The target is a DUF4242 domain-containing protein from Actinomycetes, and the sequence shown may be just one domain of it. Its site lies mainly on β-strands, which offer hydrophobic side chains, polar groups and exposed backbone.

Target sequence: MYLAIVTLVPGAATPRQPIDEQVLVDVLWTRVTPTDRIEHISTAVSADVIELGFYVHAENRREADRAARSIGDRACGTVPVLREWRPAPGARDQ

The starting design is a helical minibinder of 92 residues: STIKEELKEIASSPEFQEKFGPYFEVFAKVLEEELDELDEEDLDNMSDDELQGLFEKLNEKAVKLAEDPKERAQVKDIFFFFFMAFLRLRNQ

In silico complex, binder last:
């Protein structure tokens, strides 16, 4: 099982409204599909950064990272509390 | 300067204790056991990817010690938070 990390950074104007971490986890689950093979989602929220941790039953780290990135991209496009956030480039660039 | 010192400082922080208090003991037990088995030089030479693999291993051990699904979920959150805090300190 792999931990895959997606880092979200604010857009041009970061809202100062707090993000409820439990609500964020629940909403992220609505963007997960069975083929993503996610066992657990962890979050760490600060003023400048949101870290998403996906625990993935993938065959390798690269597949886990791709699944997590895909979820992060979908979430930022569709989840209201994340509309002013965007995925940062991953530590593993292709 | 040492990885062990940095890990211990994060684990003892008020922020960490306040966030995870009831489940901290499982985390601390696994962390202490694994750190005692590693040389300081081995830890200092680990890349971020190798440290992430170590944390994945530590998480798996701690999850096996947890008794129910809620405790297992909290253990994963603890290891994630700890690892993110550690990476932020290293990448200062």
């Amino acid at each position: 099982m792999y931990l895959a990390i997606v880092t979200l950074v604010p857009g041009a104007a970061t809202p100062r409204q707090p993000i409820d971490e439990q609500v964020l986890v629940d909403v992220l689950w609505t963007r997960v599909t069975p083929t993503d093979r996610i066992e657990h989602i962890s979050t760490a929220v600060s003023a400048d950064v949101i870290e998403l941790g996906f625990y993935v039953h993938a065959e390798n780290r690269r597949e886990a990272d791709r699944a997590a990135r895909s979820i992060g991209d979908r979430a930022c496009g569709t989840v209201p509390v994340l509309r002013e956030w965007r995925p940062a480039p991953g530590a593993r660039d292709q | 300067s040492t990885i062990k010192e940095e890990l211990k400082e994060i684990a003892s922080s008020p922020e960490f204790q306040e966030k995870f208090g009831p489940y901290f003991e499982v985390f601390a037990k696994v962390l202490e056991e694994e750190l005692d088995e590693l040389d300081e030089e081995d830890l200092d030479n680990m890349s971020d990817d190798e440290l992430q693999g170590l944390f994945e291993k530590l998480n798996e051990k701690a999850v096996k010690l947890a008794e129910d699904p809620k405790e297992r979920a909290q253990v994963k959150d603890i290891f994630f938070f700890f690892f993110m805090a550690f990476l932020r300190l290293r990448n200062q």

Every structure and outcome here comes from computation, with no laboratory measurement behind it. Each trial makes substitutions in the incumbent, the best binder so far, and is judged against it.

## Trial 1

Q: Binder Gln52 hydrogen-bonds to the backbone of target Leu3, while Lys76 pairs with target Glu39 and lies against His40 and Tyr55. What does Gln52→Leu + Lys76→Met do?

A: Predicted affinity is higher, and this becomes the incumbent. Leu52 rests against target Leu3 and Arg61. Met76 keeps the lysine's neighbours, while binder Arg72 takes over the salt bridge. Either substitution could be responsible.

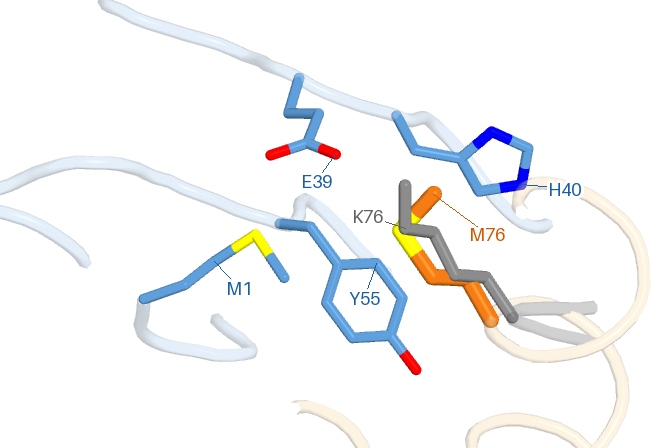
Lys76→Met, with the old side chain gray, the new one orange, and target Met1, Glu39, His40 and Tyr55 blue. Here and below, any dashes link polar atoms that lie close in one sampled model; the text follows the consensus of the predictions, so the two can differ.

## Trial 2

Q: Leu52 touches target Leu3 and Arg61, and Met76 covers target Glu39, His40 and Tyr55. How does Leu52→Gln + Met76→Ser fare?

A: The pair is predicted to be tolerated, and the incumbent stays. Gln52 regains its hydrogen bond, and Ser76 still meets His40 and Tyr55, though Arg72 loses its salt bridge. Perhaps the earlier gain owes more to removing lysine than to adding hydrophobic surface.

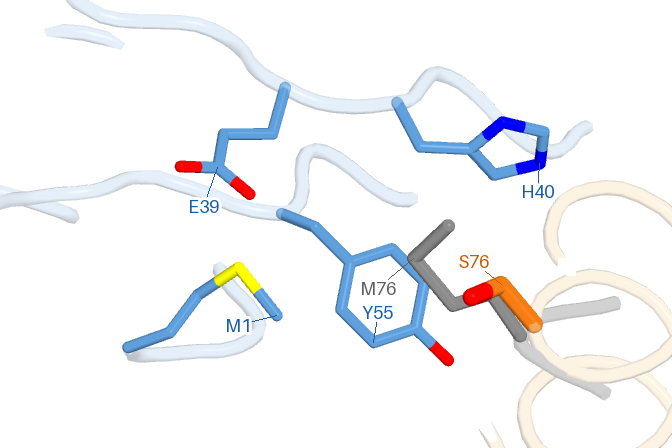
Met76→Ser beside target Met1, Glu39, His40 and Tyr55.

## Trial 3

Q: Arg72 pairs with target Glu39, and Ala73 grazes target His40. What follows from Arg72→Tyr + Ala73→Phe?

A: Predicted affinity is about the same. Tyr72 hydrogen-bonds to Glu39 and Phe73 leans on His40, which may simply offset the lost salt bridge.

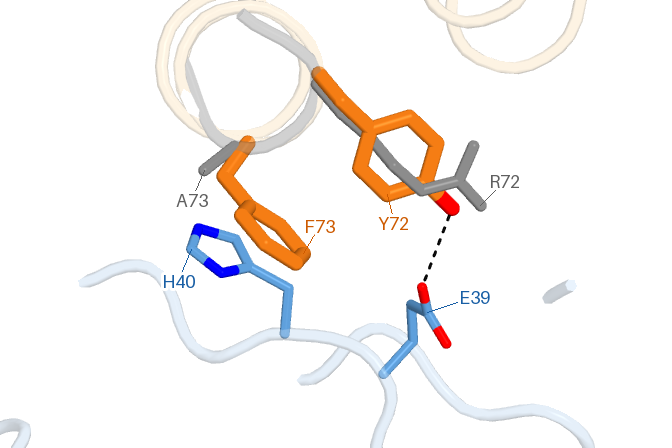
Arg72→Tyr + Ala73→Phe with target Glu39 and His40.

## Trial 4

Q: Asp49 and Arg72 form salt bridges with target Arg92 and Glu39, respectively. What happens with Asp49→Glu + Arg72→Met?

A: The change is predicted to be tolerated. Glu49 only brushes target Arg61, and Met72 finds no lasting partner, so neither bridge seems essential.

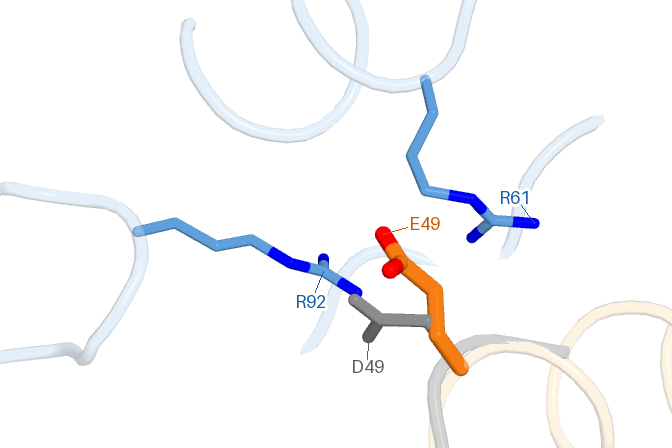
Asp49→Glu with target Arg61 and Arg92.

## Trial 5

Q: Glu56 engages target Tyr2, Leu3 and Arg61, and Asn59 touches target Tyr55. Asp77 hydrogen-bonds to target His40 and Ser42, while Phe80 spreads across the strands. What about Glu56→Pro + Asn59→Gln + Asp77→Lys + Phe80→Asp?

A: Predicted affinity is far lower, and the binder sits differently. Pro56 meets target His40 and Tyr55, Gln59 bonds to target Ser42 and Tyr55, and Lys77 and Asp80 pair with target Glu51 and Arg61. A proline in a helix, a reversed charge or a lost ring could each undo the original fit.

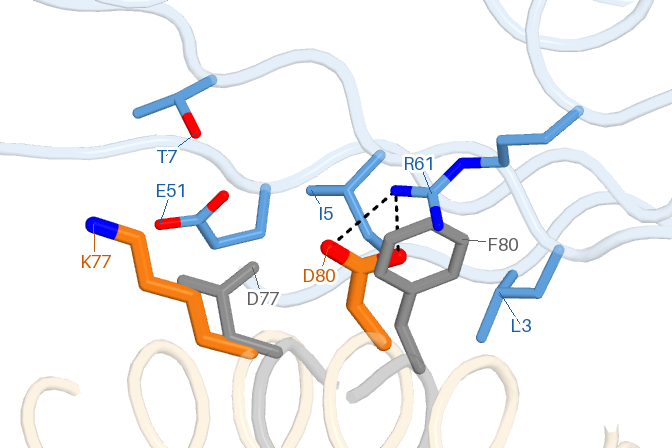
Phe80→Asp + Asp77→Lys, with the old binder overlaid on the new pose, near target Leu3, Ile5, Thr7, Glu51 and Arg61.

## Trial 6

Q: Arg72 and Met76 share target Glu39, and the methionine also lies against target His40 and Tyr55. What does Arg72→Val + Met76→Gly bring?

A: It is predicted to be damaging. Val72 makes no stable contact, and Gly76 keeps only the backbone hydrogen bond to Tyr55. Since Arg72 is replaceable in other trials, glycine is the likelier cause, through lost packing or a looser helix.

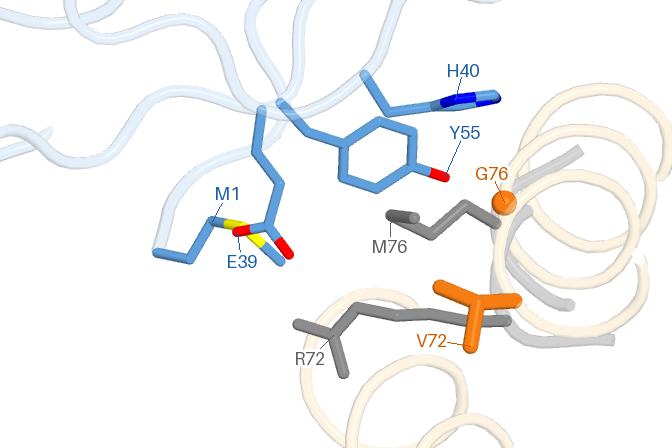
Met76→Gly + Arg72→Val near target Met1, Glu39, His40 and Tyr55.

## Trial 7

Q: Phe79 skims target Tyr55, and Phe81 has no regular target partner. How does Phe79→Asn + Phe81→Leu compare?

A: The pair is predicted to be advantageous and is carried forward. Asn79 hydrogen-bonds to Tyr55, Leu81 stays out of contact, and binder Phe80 trades target Leu3 for Ile5. The new bond is a plausible reason, though the substitutions are not tested apart.

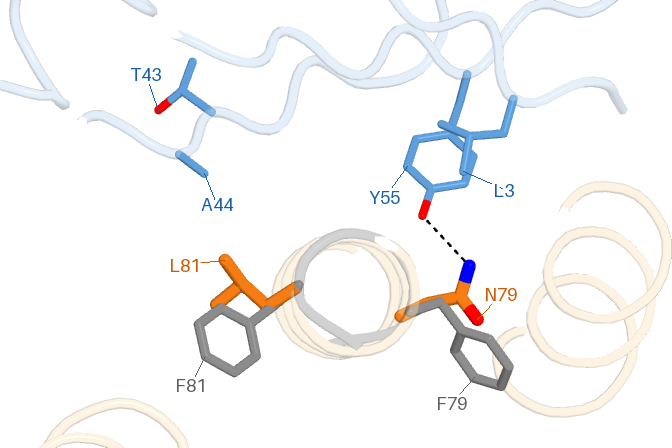
Phe79→Asn + Phe81→Leu with target Leu3, Thr43, Ala44 and Tyr55.

## Trial 8

Q: Glu56 bonds to the backbone of target Leu3 and pairs with Arg61, while Asn79 bonds to target Tyr55. What comes of Glu56→Val + Asn79→Ile?

A: Predicted affinity is much lower. Val56 touches target Met1 and Leu3, Ile79 disengages, and binder Glu60 and Ala73 lose hydrogen bonds too. The likely problem is that hydrocarbon side chains cannot replace these polar links.

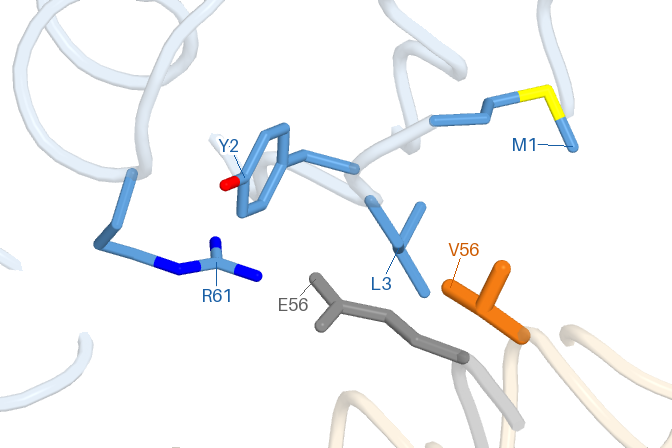
Glu56→Val beside target Met1, Tyr2, Leu3 and Arg61.

## Trial 9

Q: Glu60 bonds to the backbone of target Met1, and Asp77 to target His40 and Ser42, while Met76 and Phe80 lie on the strands. What about Glu60→Val + Met76→Phe + Asp77→Leu + Phe80→Leu?

A: This is predicted to be severely damaging. The binder cannot be placed reliably, so no new contacts can explain the result. Losing several hydrogen bonds along with the Phe80 ring may be too much.

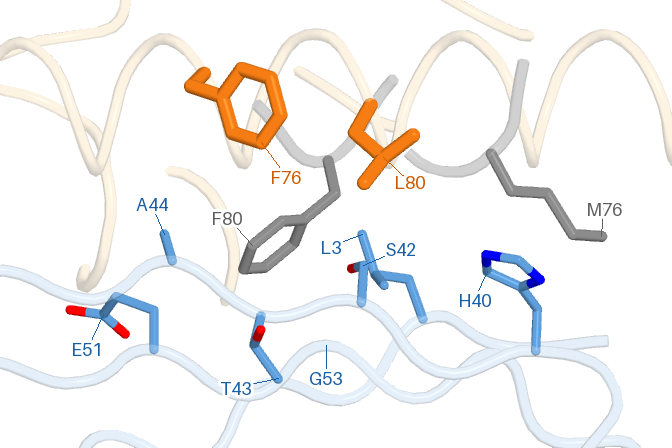
Phe80→Leu + Met76→Phe with target residues including Leu3, His40, Ser42 and Glu51.

## Trial 10

Q: Binder Gly53 grazes target Arg61, Glu56 and Glu60 hold the target's first three residues, and Met76 sits among target Met1, Glu39, His40 and Tyr55. What does Gly53→Leu + Glu56→Met + Glu60→Asp + Met76→Trp do?

A: Predicted affinity is far lower. Met56 and Trp76 both lie against the target, but Leu53 and Asp60 do not engage it. Both glutamates' bonds to the target backbone vanish, as does the Glu56 salt bridge, and packing apparently cannot compensate.

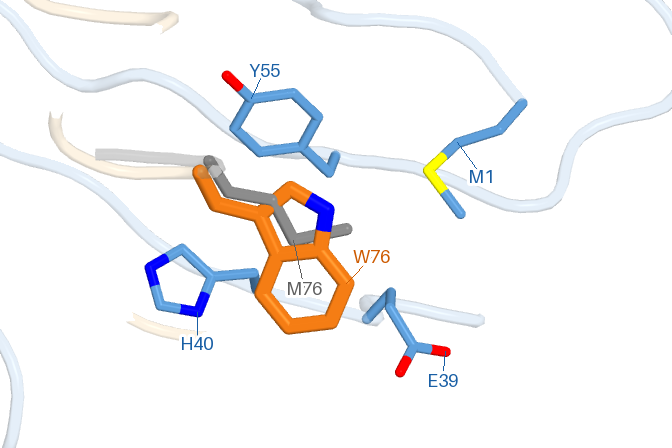
Met76→Trp among target Met1, Glu39, His40 and Tyr55.

## Trial 11

Q: In this incumbent, Asp49 has no lasting target contact, and Arg72 pairs with target Glu39. How does Asp49→Asn + Arg72→Lys fare?

A: Predicted affinity hardly changes. Asn49 brushes target Arg92, and Lys72 preserves the salt bridge, as its positive charge would suggest.

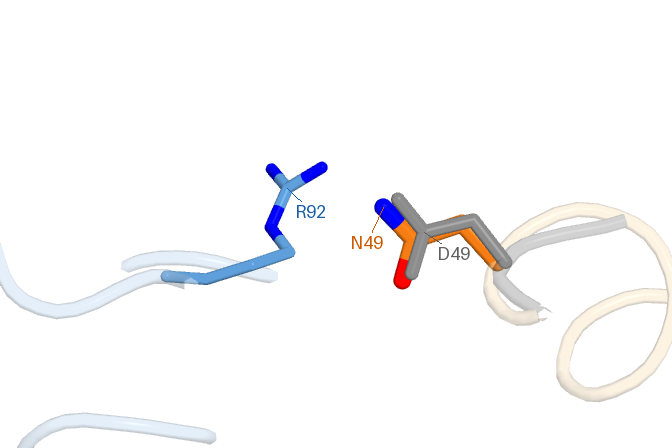
Asp49→Asn near target Arg92.

## Trial 12

Q: Arg72, Met76, Asp77 and Asn79 together engage target Met1, Glu39, His40, Ser42 and Tyr55. What follows from Arg72→Lys + Met76→Lys + Asp77→Thr + Asn79→Leu?

A: The set is predicted to be highly damaging. Lys72 and Leu79 lose touch with the target, Thr77 scarcely reaches Ser42, and Lys76 retains only His40 and its backbone bond to Tyr55. The cost probably reflects several weakened links along one helix.

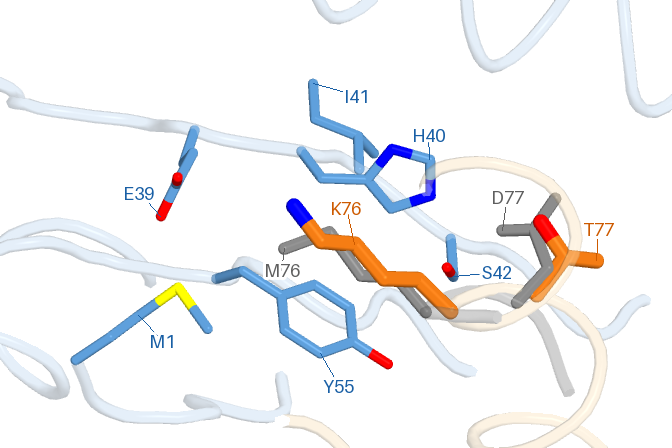
Met76→Lys + Asp77→Thr with target Met1, Glu39, His40, Ile41, Ser42 and Tyr55.

## Trial 13

Q: Glu60 bonds to target Met1, which Met76 also touches along with target Glu39, His40 and Tyr55. What happens with Glu60→Arg + Met76→Phe?

A: The pair is predicted to be tolerated, without displacing the incumbent. Phe76 reproduces the methionine's contacts, while Arg60 merely skims Met1. The Glu60 bond thus looks dispensable, and suspicion for trial 9 shifts toward positions 77 and 80.

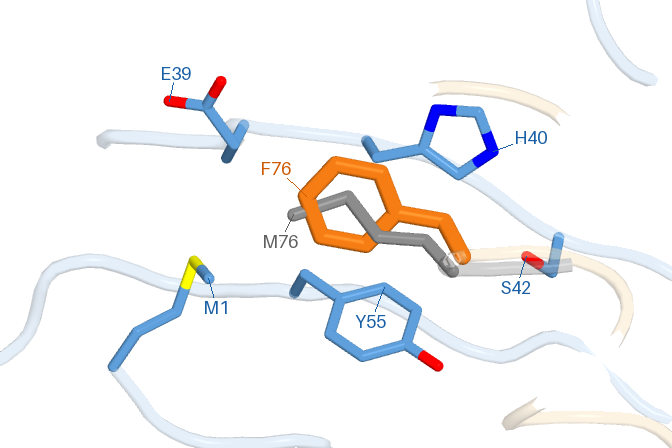
Met76→Phe among target Met1, Glu39, His40, Ser42 and Tyr55.

## Trial 14

Q: Glu56 engages target Tyr2, Leu3 and Arg61, and Asn79 bonds to target Tyr55. What does Glu56→Tyr + Asn79→Leu bring?

A: Predicted affinity is much lower. Tyr56 bonds to the backbone of target Met1 and touches Tyr2, but abandons Leu3 and Arg61, while Leu79 has no partner. As in trial 8, losing both polar anchors is the likely cause.

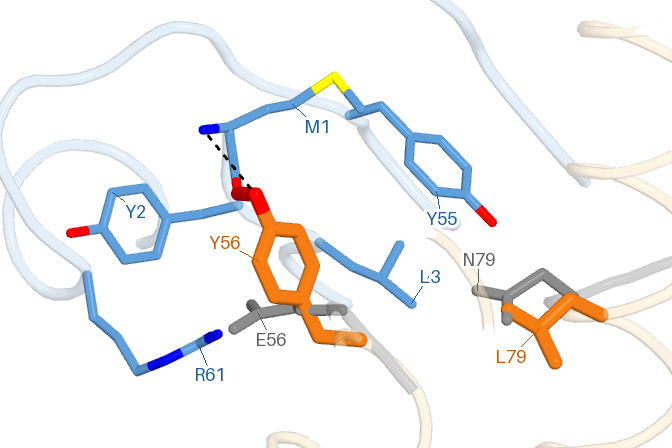
Glu56→Tyr + Asn79→Leu with target Met1, Tyr2, Leu3, Tyr55 and Arg61.

## Trial 15

Q: Binder Leu52 rests on target Leu3 and Arg61, and Asn79 bonds to target Tyr55. How does Leu52→Gln + Asn79→Phe, which restores two starting residues, compare?

A: It is predicted to be damaging. Gln52 recovers its bond to the Leu3 backbone, but Phe79 only grazes Tyr55. Because Gln52 is tolerated in trial 2, the loss of Asn79 is the stronger suspect.

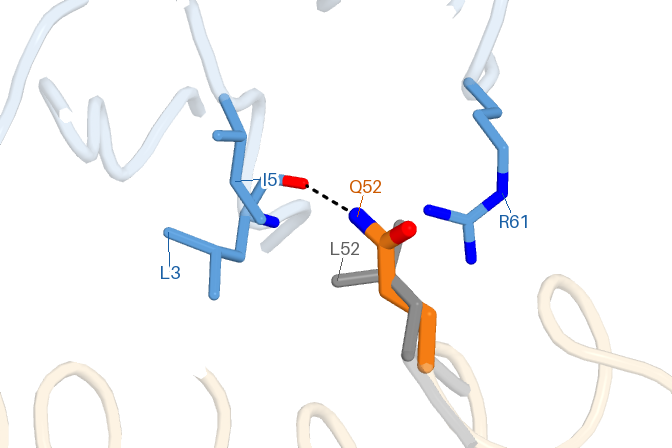
Leu52→Gln beside target Leu3, Ile5 and Arg61.

## Trial 16

Q: Binder Gly53 brushes target Arg61, while Pro22, Leu35 and Asn91 have no stable target contacts. What about Pro22→Glu + Leu35→Val + Gly53→Glu + Asn91→His?

A: Predicted affinity is essentially unchanged. Glu53 forms no salt bridge with Arg61 and the others remain unengaged, which probably explains the indifference.

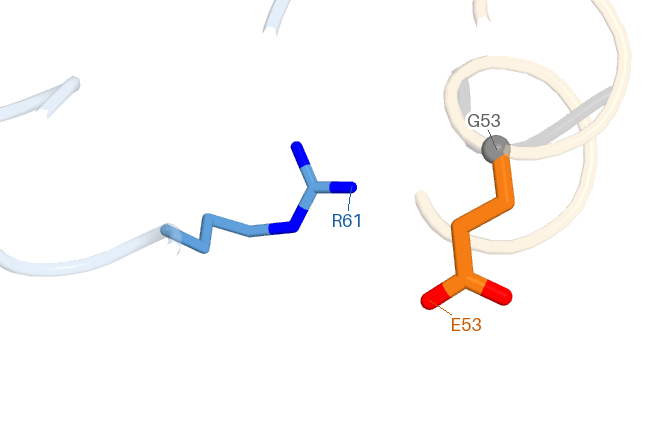
Gly53→Glu near target Arg61.

## Trial 17

Q: Lys19 pairs with target Glu21, while binder Ala28, Asp49 and Asn91 have no stable target contacts. What comes of Lys19→Arg + Ala28→Val + Asp49→Asn + Asn91→His?

A: Predicted affinity is higher, and all four enter the incumbent. Arg19 only skims Glu21, and the other three stay unengaged. Binder Leu81 now reaches target Ala44, and Phe80 shifts from target Ile5 back to Leu3. These contacts do not clearly explain the gain.

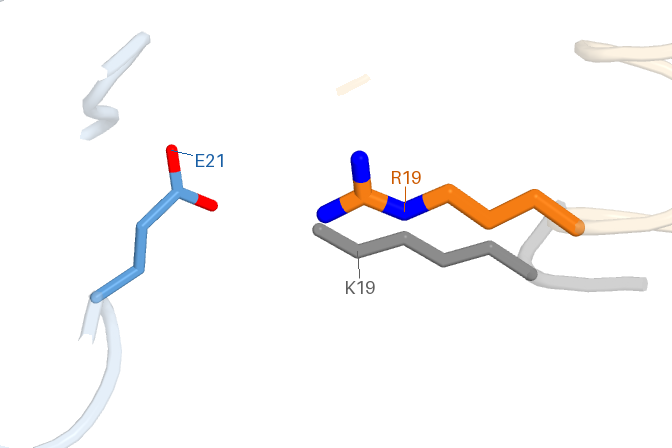
Lys19→Arg near target Glu21.

## Trial 18

Q: Glu56 bonds to target Leu3 and Arg61, Glu60 to target Met1, and Asp77 to target His40 and Ser42. Met84 covers target Ile5 and Glu51. What does Glu56→Gln + Glu60→Met + Asp77→Thr + Met84→Leu do?

A: Predicted affinity is far lower. Gln56 and Thr77 keep their predecessors' partners, but the Arg61 salt bridge becomes a hydrogen bond. Met60 touches Met1 without bonding, and Leu84 loses Ile5. Removing three negative charges may matter, though no single substitution can be blamed.

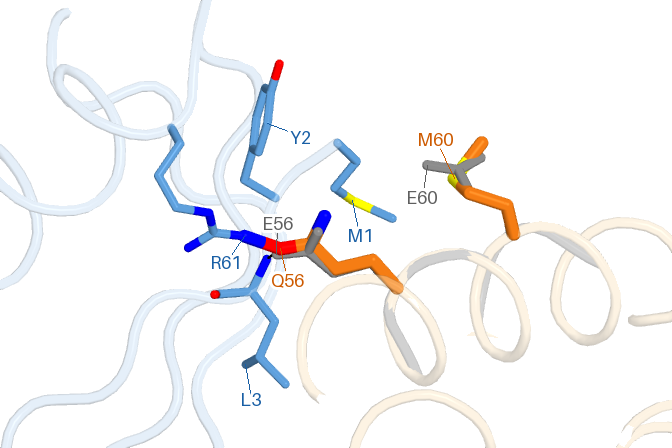
Glu56→Gln + Glu60→Met with target Met1, Tyr2, Leu3 and Arg61.

## Trial 19

Q: Asn79 bonds to target Tyr55, and Phe80 spans target Leu3, Ser42 to Ala44, and Glu51 to Gly53. How does Asn79→Gly + Phe80→Ile fare?

A: The pair is predicted to be damaging. Gly79 loses the hydrogen bond, and Ile80 covers a smaller patch made of target Leu3, Ser42, Gly53 and Tyr55. Both losses may contribute, since a branched side chain cannot lie flat as a ring does.

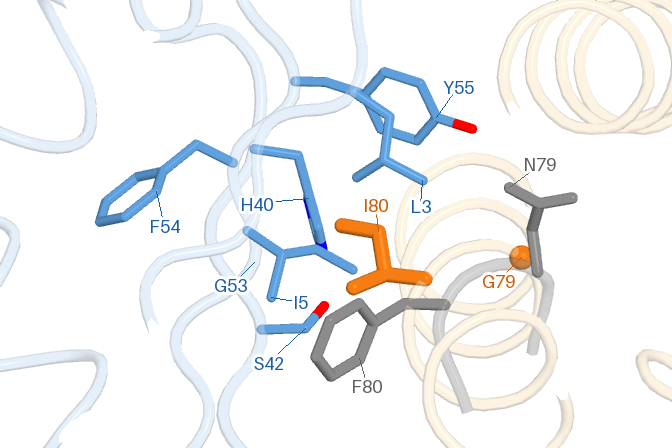
Phe80→Ile + Asn79→Gly with target residues including Leu3, Ser42, Gly53 and Tyr55.

## What this target wants

The best design is the incumbent from trial 17, with predicted affinity far higher than the start and a confidently modelled interface. It carries Lys19→Arg + Ala28→Val + Asp49→Asn + Gln52→Leu + Lys76→Met + Phe79→Asn + Phe81→Leu + Asn91→His.

Final sequence: STIKEELKEIASSPEFQERFGPYFEVFVKVLEEELDELDEEDLDNMSDNELLGLFEKLNEKAVKLAEDPKERAQVMDINFLFFMAFLRLRHQ

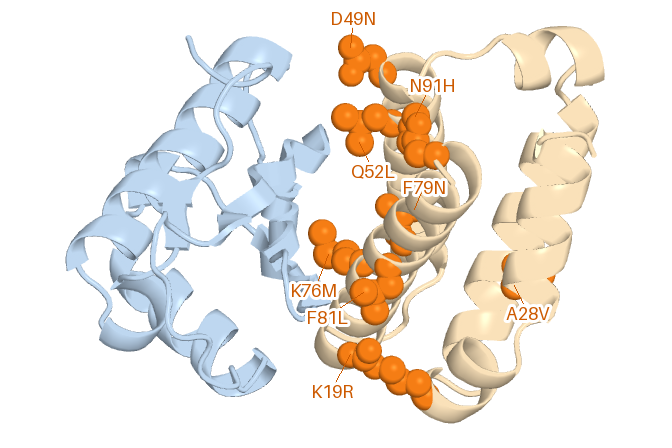
The whole final complex, with the target pale blue, the binder pale orange, and side chains that differ from the start as orange spheres.

The predictions favor two binder helices that combine broad packing with well-placed polar groups, although each preference is inferred from grouped substitutions. On one helix, they favor glutamate at 56, which reaches both the backbone of target Leu3 and the charge of target Arg61. On the other, they favor aspartate at 77 for target His40 and Ser42, asparagine at 79 for target Tyr55, and a flat phenylalanine at 80 across the strands. Binder Phe83 and Met84 extend the packing to target Ile5.

Position 76 appears to suit an uncharged side chain that reaches target His40 and Tyr55, with methionine, phenylalanine and serine all serving. Binder positions 49, 52, 60 and 72 allow some variety. The predictions disfavor combinations that put glycine at 76 or 79, remove the ring at 80, strip the charge from 56 or 77, or replace Asn79 with a hydrophobic residue.